# Mutating a minibinder against a spider DUF4817 protein

The target was a DUF4817 domain-containing protein from Araneus ventricosus.

Target sequence: MEGCHSLRGLSFNGNMPENWRRFKHLFAICLMASGNKMKSSEVKVAILMNAAGEEAAEVFNTFNISAEERKVFDKVIHQFEKFTTPKKIVAVEFEFGFAAQEP

Starting binder: MKIILILEGDRLTVIIRKDGKEEEYVFVGSMEEKVVNLVKALRKHGLTRSQILEMIRMMKEIIKENGGHLMPLFQLYLVLRKYMEAQ

Modelled complex:
Amino acid sequence: MEGCHSLRGLSFNGNMPENWRRFKHLFAICLMASGNKMKSSEVKVAILMNAAGEEAAEVFNTFNISAEERKVFDKVIHQFEKFTTPKKIVAVEFEFGFAAQEP
Amino acid sequence: MKIILILEGDRLTVIIRKDGKEEEYVFVGSMEEKVVNLVKALRKHGLTRSQILEMIRMMKEIIKENGGHLMPLFQLYLVLRKYMEAQ
Repeated sequence: MEGCHSLRGLSFNGNMPENWRRFKHLFAICLMASGNKMKSSEVKVAILMNAAGEEAAEVFNTFNISAEERKVFDKVIHQFEKFTTPKKIVAVEFEFGFAAQEP
Repeated sequence: MKIILILEGDRLTVIIRKDGKEEEYVFVGSMEEKVVNLVKALRKHGLTRSQILEMIRMMKEIIKENGGHLMPLFQLYLVLRKYMEAQ
């Protein structure tokens, strides 16, 4: 049980594909070492989210998957793999009115 | 005023459009360095702390609307939020 609690969480600093690969590998070892590999999918998701940390929980809450899919370990793993796959340019825009600061 | 952020690899491009004029900034380096420079550019063009915090809130909404799959924006959001909390 202690092995998963000592695992460092998923880092969001720097190279996310590498961070995810490293975290996933160590998490799999942690599941095996703690005797949790054969637990239900829902329990494994709970263990995963506890180990990954608050930032990972924040992104998990943004995934566009159903409540039932959130209980499926392999689907949650797939969502994180999709999130960490660097594919594209991201462009966003914001608009502010400055009526009080305009001449 | 319109602010456009473009994230590609280690590059952050900031385009600020106001009164028919456009200024473009390109920042590279660590996300922390890019955030410091982003905030400097925004403050130079008159954004207040509260307006930058509102931009952070809007970033989170955009991430949610996209099912979480705007990883570079999420990375920027986290560092910018932390920076603004620390001043």

All structures and changes in binding described here were predicted by computation, and none was measured.

## The first strand and the second helix

The starting binder served as the baseline. The first mutation was M55F, in its second helix, where Met55 lay against the target's Phe94 and Phe96. For binding to the target, M55F was predicted to be strongly detrimental. The variant could not be placed reliably, and a rigid ring may have crowded a space that flexible methionine could fit.

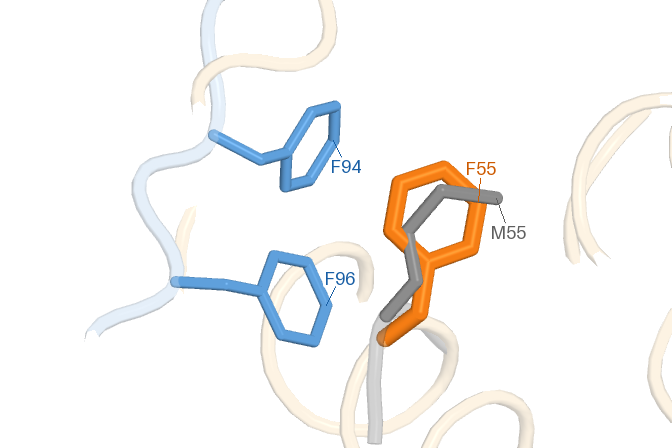
M55F beside target Phe94 and Phe96, with the old side chain gray, the new one orange and target residues blue. Each close-up shows one of several predicted models, with close polar atoms joined by dashes; the text counts only contacts that most of the models share.

M1L changed the start of the first strand, where Met1 made a backbone hydrogen bond with target Phe96 and touched Phe98. Here the mutation lowered predicted binding. No trustworthy binding arrangement emerged, so there were no contacts to explain the loss.

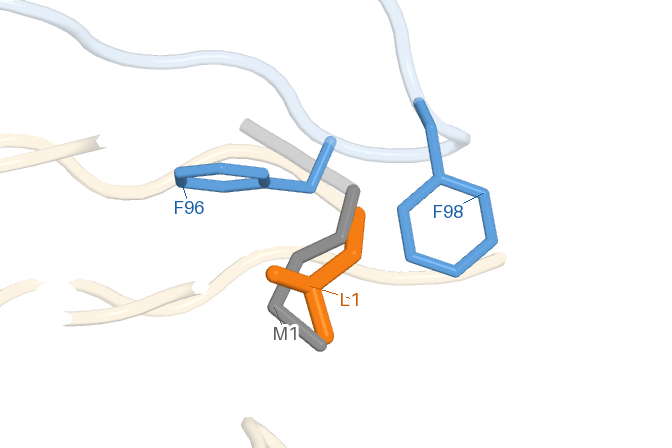
M1L with target Phe96 and Phe98.

Next came I3L. Binder Ile3 paired its backbone with target Phe94 and rested its side chain on Phe96. The prediction flagged I3L as probably making no difference to affinity. Leucine kept these contacts and also leaned on Phe94, suggesting that either aliphatic shape suited the site.

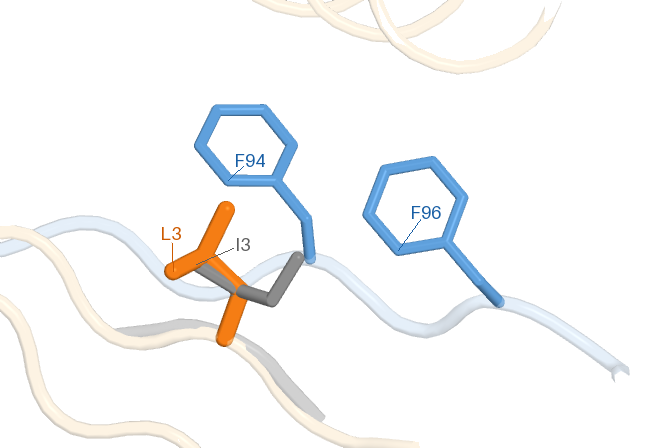
I3L with target Phe94 and Phe96.

## The helical contacts and the strand edge

L7F/M71E changed binder Leu7, whose backbone bonded to target Val90, and Met71, which sat in the third helix against target Met16 and Phe83. What the pair produced in the model was weaker binding. Phe7 added side-chain contact with Val90, while Glu71 kept methionine's neighbors. A charge in that nonpolar patch was a plausible cost, though this variant could not separate the mutations.

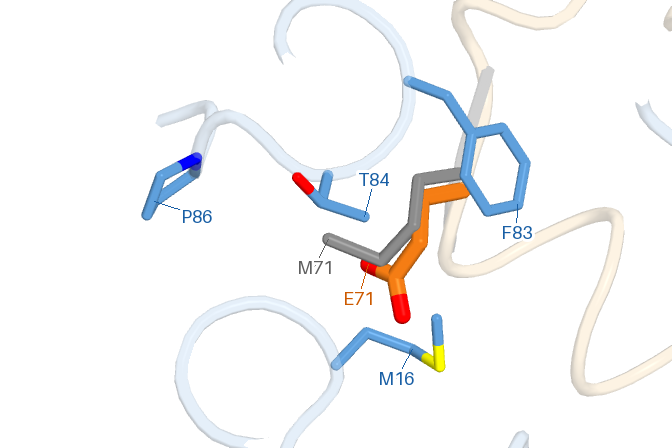
M71E with target Met16, Phe83, Thr84 and Pro86.

I63T altered a second-helix residue that touched target Thr62. In summary, it was a predicted setback. Threonine still reached Thr62, but binder His69 lost its hydrogen bond to target Gln79. The smaller, more polar side chain may have supported this region less well.

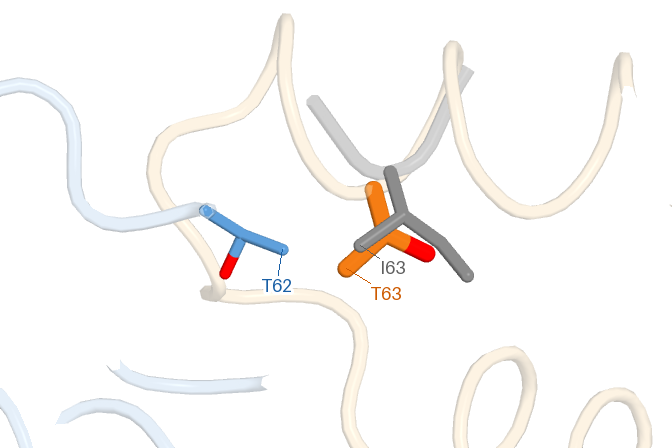
I63T with target Thr62.

I3L/M71E combined changes at binder Ile3, beside target Phe94 and Phe96, and Met71, beside Met16 and Phe83. Adding them was expected to make binding weaker. Both positions stayed in contact and binder Lys82 gained a salt bridge to target Glu55, but binder Gln75 lost its hydrogen bonds to the backbone of target Phe12 and Gly14. Since I3L alone had been neutral, the glutamate was the likelier cause.

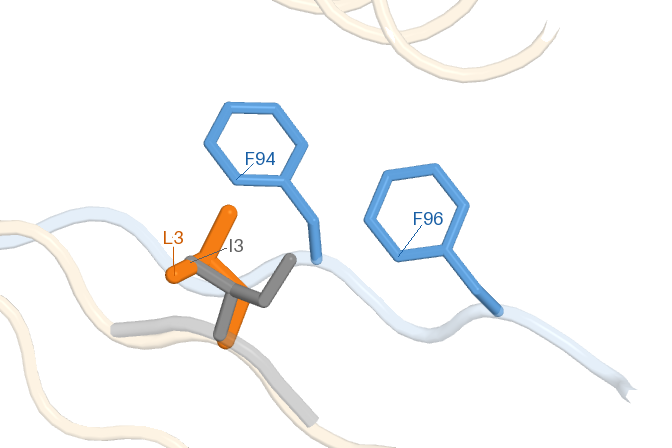
I3L with target Phe94 and Phe96.

## The first strand and the surrounding scaffold

I3L/E24R changed the same isoleucine, next to target Phe94 and Phe96, along with Glu24, a third-strand residue with no lasting target contact. For binding, the combination was computed to be about neutral. Leu3 behaved as before and Arg24 stayed off the interface. Binder Lys18 newly touched target Phe98, without evident benefit.

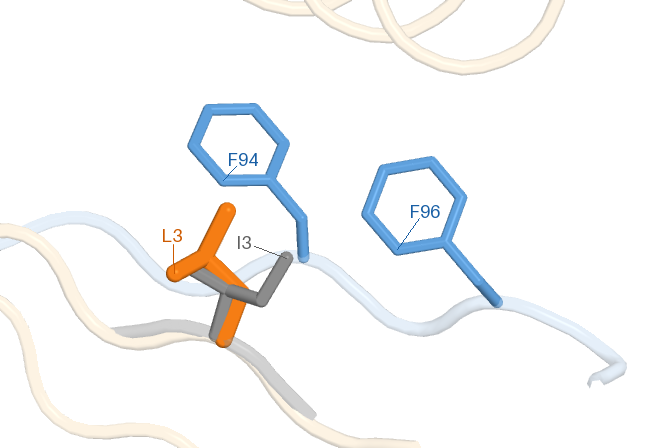
I3L, from I3L/E24R, with target Phe94 and Phe96.

K40R fell in the binder's first helix, where Lys40 had no regular partner on the target. Here the mutation kept predicted binding roughly steady. Arginine found no partner either, as might be expected of a charge-preserving swap outside the interface.

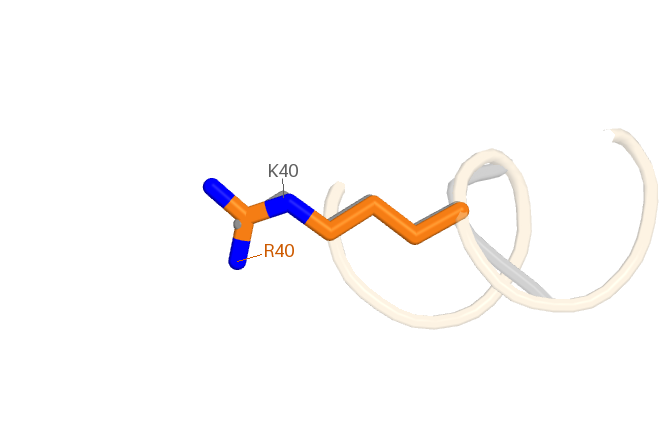
K40R, with no target residue near enough to be drawn.

## Around the third helix

F74H replaced a third-helix ring that nestled among target Phe12, Glu58, Val59 and Phe83. The model flagged a possible affinity loss. Histidine retained only Val59. Binder Ile63 and Leu70 also lost touch with target Thr62 and Val90, and the bond from binder His69 to target Gln79 disappeared. The smaller, polar ring probably filled this largely hydrophobic pocket poorly.

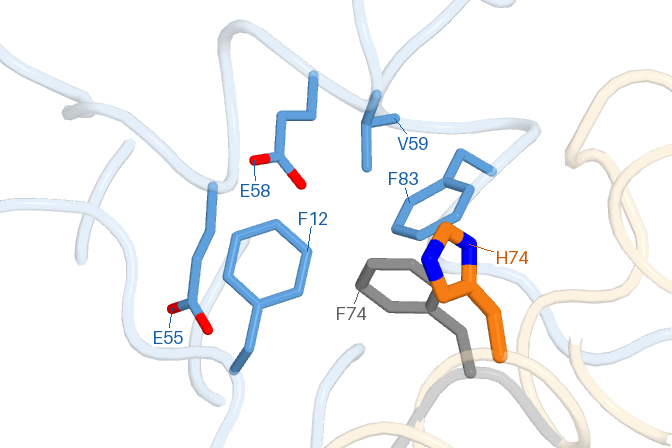
F74H with target Phe12, Glu55, Glu58, Val59 and Phe83.

M71L/F74Y changed that same pocket residue together with Met71, the binder's contact with target Met16 and Phe83. The result was weaker predicted binding. Leu71 additionally reached target Thr84, and Tyr74 hydrogen-bonded to target Glu58, but binder Tyr77 lost its own bond to Glu58 and His69 lost its bond to Gln79. The new hydroxyl may merely have displaced an existing partner, although neither mutation was tested alone.

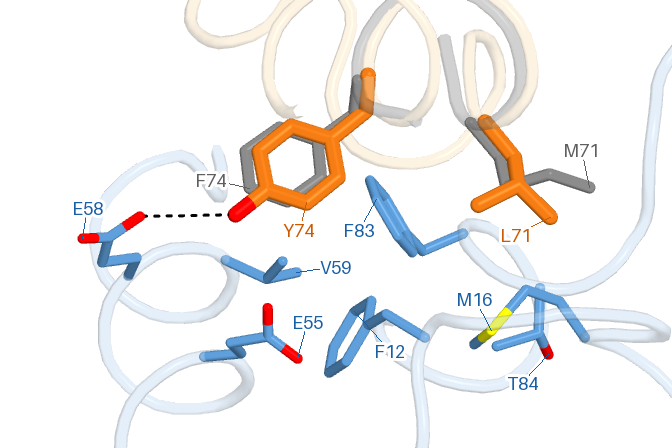
M71L/F74Y with target Phe12, Met16, Glu55, Glu58, Val59, Phe83 and Thr84.

I63D returned to the isoleucine lying against target Thr62. The computed verdict was a setback. Aspartate only grazed Thr62. Together with I63T, this suggested that the position needed nonpolar bulk more than a hydrogen-bonding group.

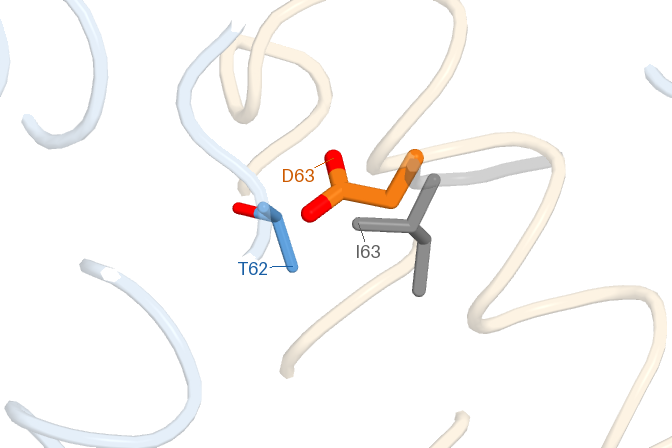
I63D with target Thr62.

## Along the target's strand

L5D/H45L changed binder Leu5, which bonded to the backbone of target Val92 and pressed against Val92 and Phe94, and His45, a first-helix residue with no consistent target contact. Adding the pair was expected to make binding much weaker. The model found no convincing complex. Burying aspartate among hydrophobic residues was the likely problem, since a carboxylate is costly to strip of water, but H45L could have contributed.

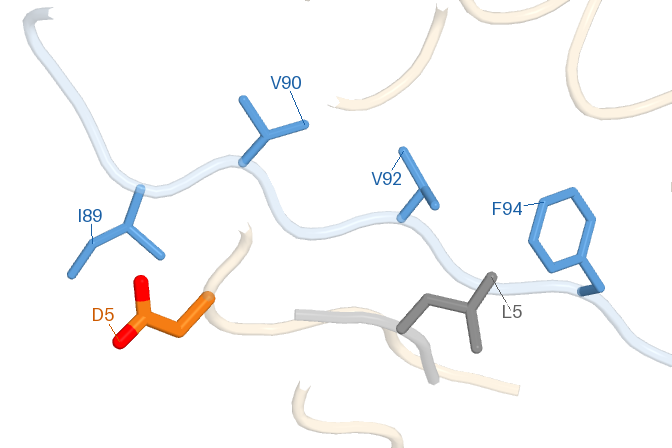
L5D overlaid on the baseline's pose, with target Ile89, Val90, Val92 and Phe94.

L70F enlarged a binder loop residue that touched target Val90. For binding to the target, it was predicted to be detrimental. The ring reached Val92 as well, yet binder His69 and Tyr77 lost their hydrogen bonds to target Gln79 and Glu58. The added bulk may have shifted the loop and the helix after it.

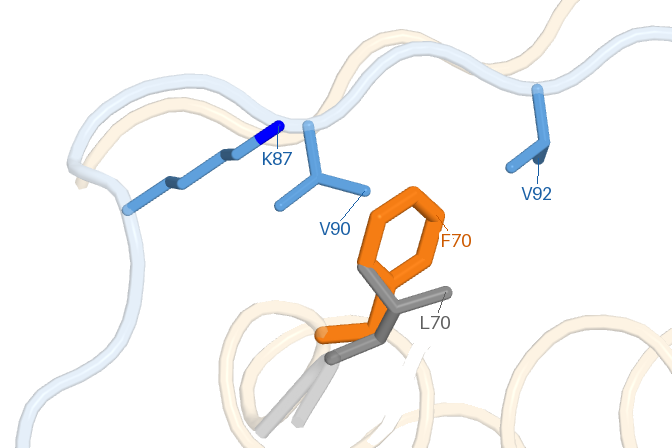
L70F with target Lys87, Val90 and Val92.

L7F/E8R changed binder Leu7, backbone-paired with target Val90, and Glu8, which lay against target Ile89. Here the pair raised predicted binding greatly, and the variant became the baseline. Phe7 kept the backbone bond and laid its ring on Val90, plausibly extending the hydrophobic contact along the strand. Arg8 still touched Ile89 but sat near the like-charged target Lys88, so its contacts offered no obvious explanation. Neither mutation was isolated, and the credit belonged to the pair.

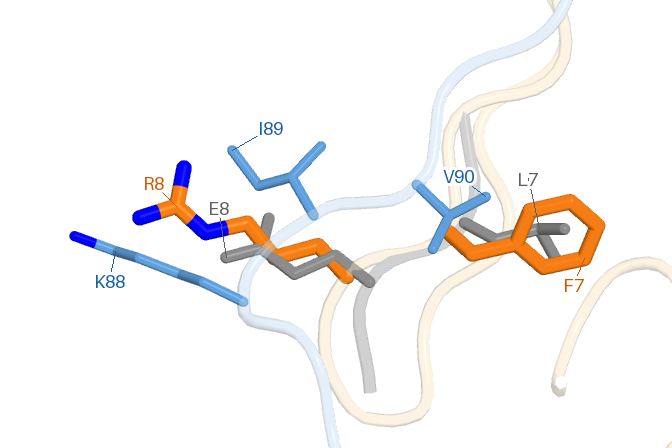
L7F/E8R with target Lys88, Ile89 and Val90.

## The strand tip and the helical face

M1Y/Q75V was made on this new baseline. Binder Met1 had a backbone bond to target Phe96, while Gln75 bonded to the backbone of target Phe12 and Gly14 and touched Met16. The prediction flagged a possible large affinity loss. No dependable pose was obtained. Valine could not have made glutamine's side-chain hydrogen bonds, but replacing Met1 had also scored poorly before, so either mutation might have been responsible.

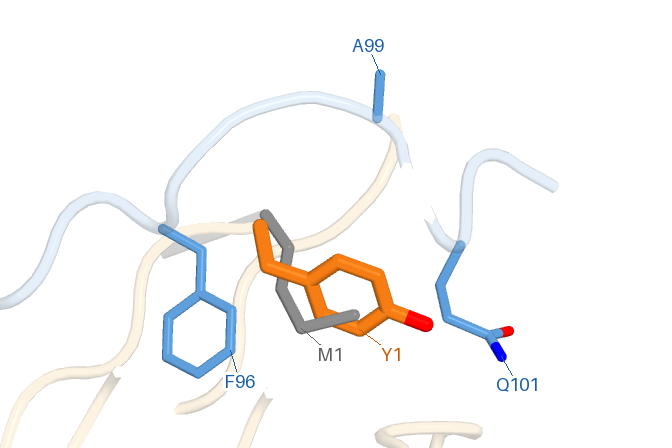
M1Y with target Phe96, Ala99 and Gln101.

M71E was then tried alone. In this baseline, binder Met71 contacted target Met16, Pro17, Phe83 and Thr84. What the mutation produced was much weaker modelled binding. Glutamate kept only Met16 and Phe83, while binder His69 lost its packing against target Gln79 and Phe83 and its bond to the Phe83 backbone. This supported the inference that a charge did not suit the patch, and that M71E had held back the earlier pairs containing it.

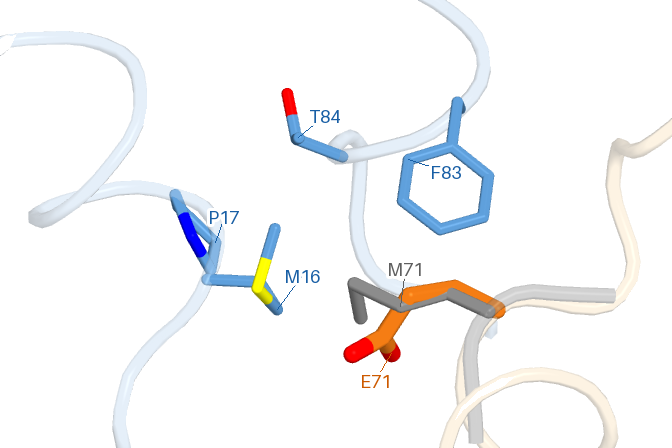
M71E with target Met16, Pro17, Phe83 and Thr84.

M59S shortened a second-helix residue that touched target Phe94. In summary, it was a predicted improvement, and it was carried forward. Serine still contacted Phe94, and binder Tyr77 gained packing against target Glu58. A smaller side chain may have let the helices settle differently, though the contacts did not establish why binding was expected to improve.

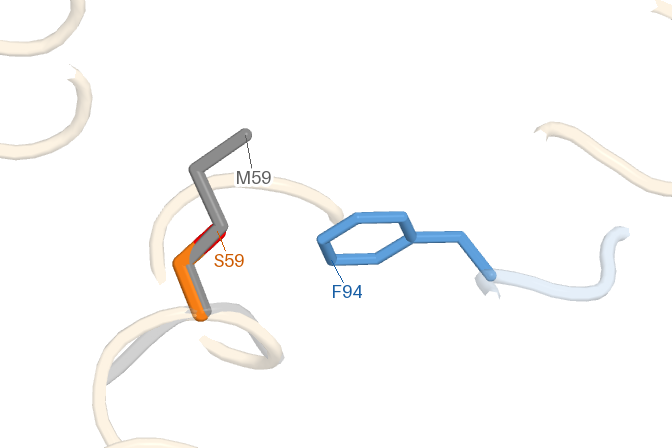
M59S with target Phe94.

## What the target wanted from a binder

The best design carried L7F/E8R/M59S and was predicted to bind far better than the start, with a confidently modelled interface.

Final binder: MKIILIFRGDRLTVIIRKDGKEEEYVFVGSMEEKVVNLVKALRKHGLTRSQILEMIRMSKEIIKENGGHLMPLFQLYLVLRKYMEAQ

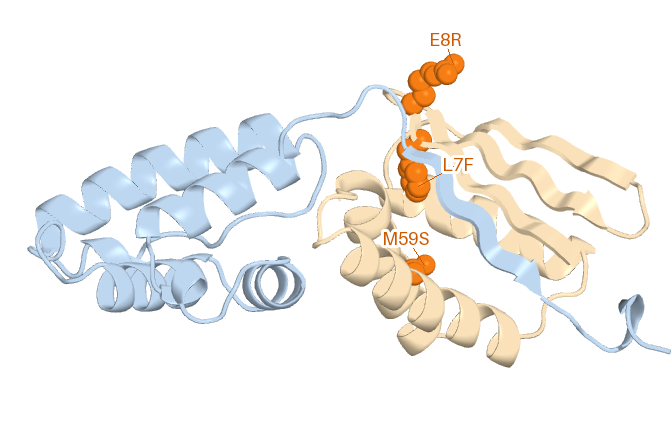
The final complex, with the target pale blue, the binder pale orange and the side chains that differ from the start as orange spheres.

The predictions favored a binder strand pairing through positions 1, 3, 5 and 7 with target Phe96, Phe94, Val92 and Val90. Its preferred side chains were hydrophobic: methionine at 1, isoleucine or leucine at 3, leucine at 5 and phenylalanine at 7. The last came together with Arg8, which had no steady target contact in the final model. Beside target Phe94, the second helix did best with flexible Met55 and small Ser59.

On the other part of the interface, the predictions favored nonpolar Ile63 against target Thr62, Leu70 in the loop, Met71 against target Met16 and Phe83, and Phe74 in the pocket by target Phe12 and Val59. Around these, the best design kept polar links from binder His69 to target Gln79, Gln75 to the backbone of target Phe12 and Gly14, and Tyr77 and Arg81 to target Glu58.

The predictions argued against acidic residues at binder positions 63, 71 and probably 5, against polar replacements for Ile63 or Phe74, and against phenylalanine at 55 or 70. An added contact was no guarantee of better predicted binding, especially when existing hydrogen bonds were lost with it.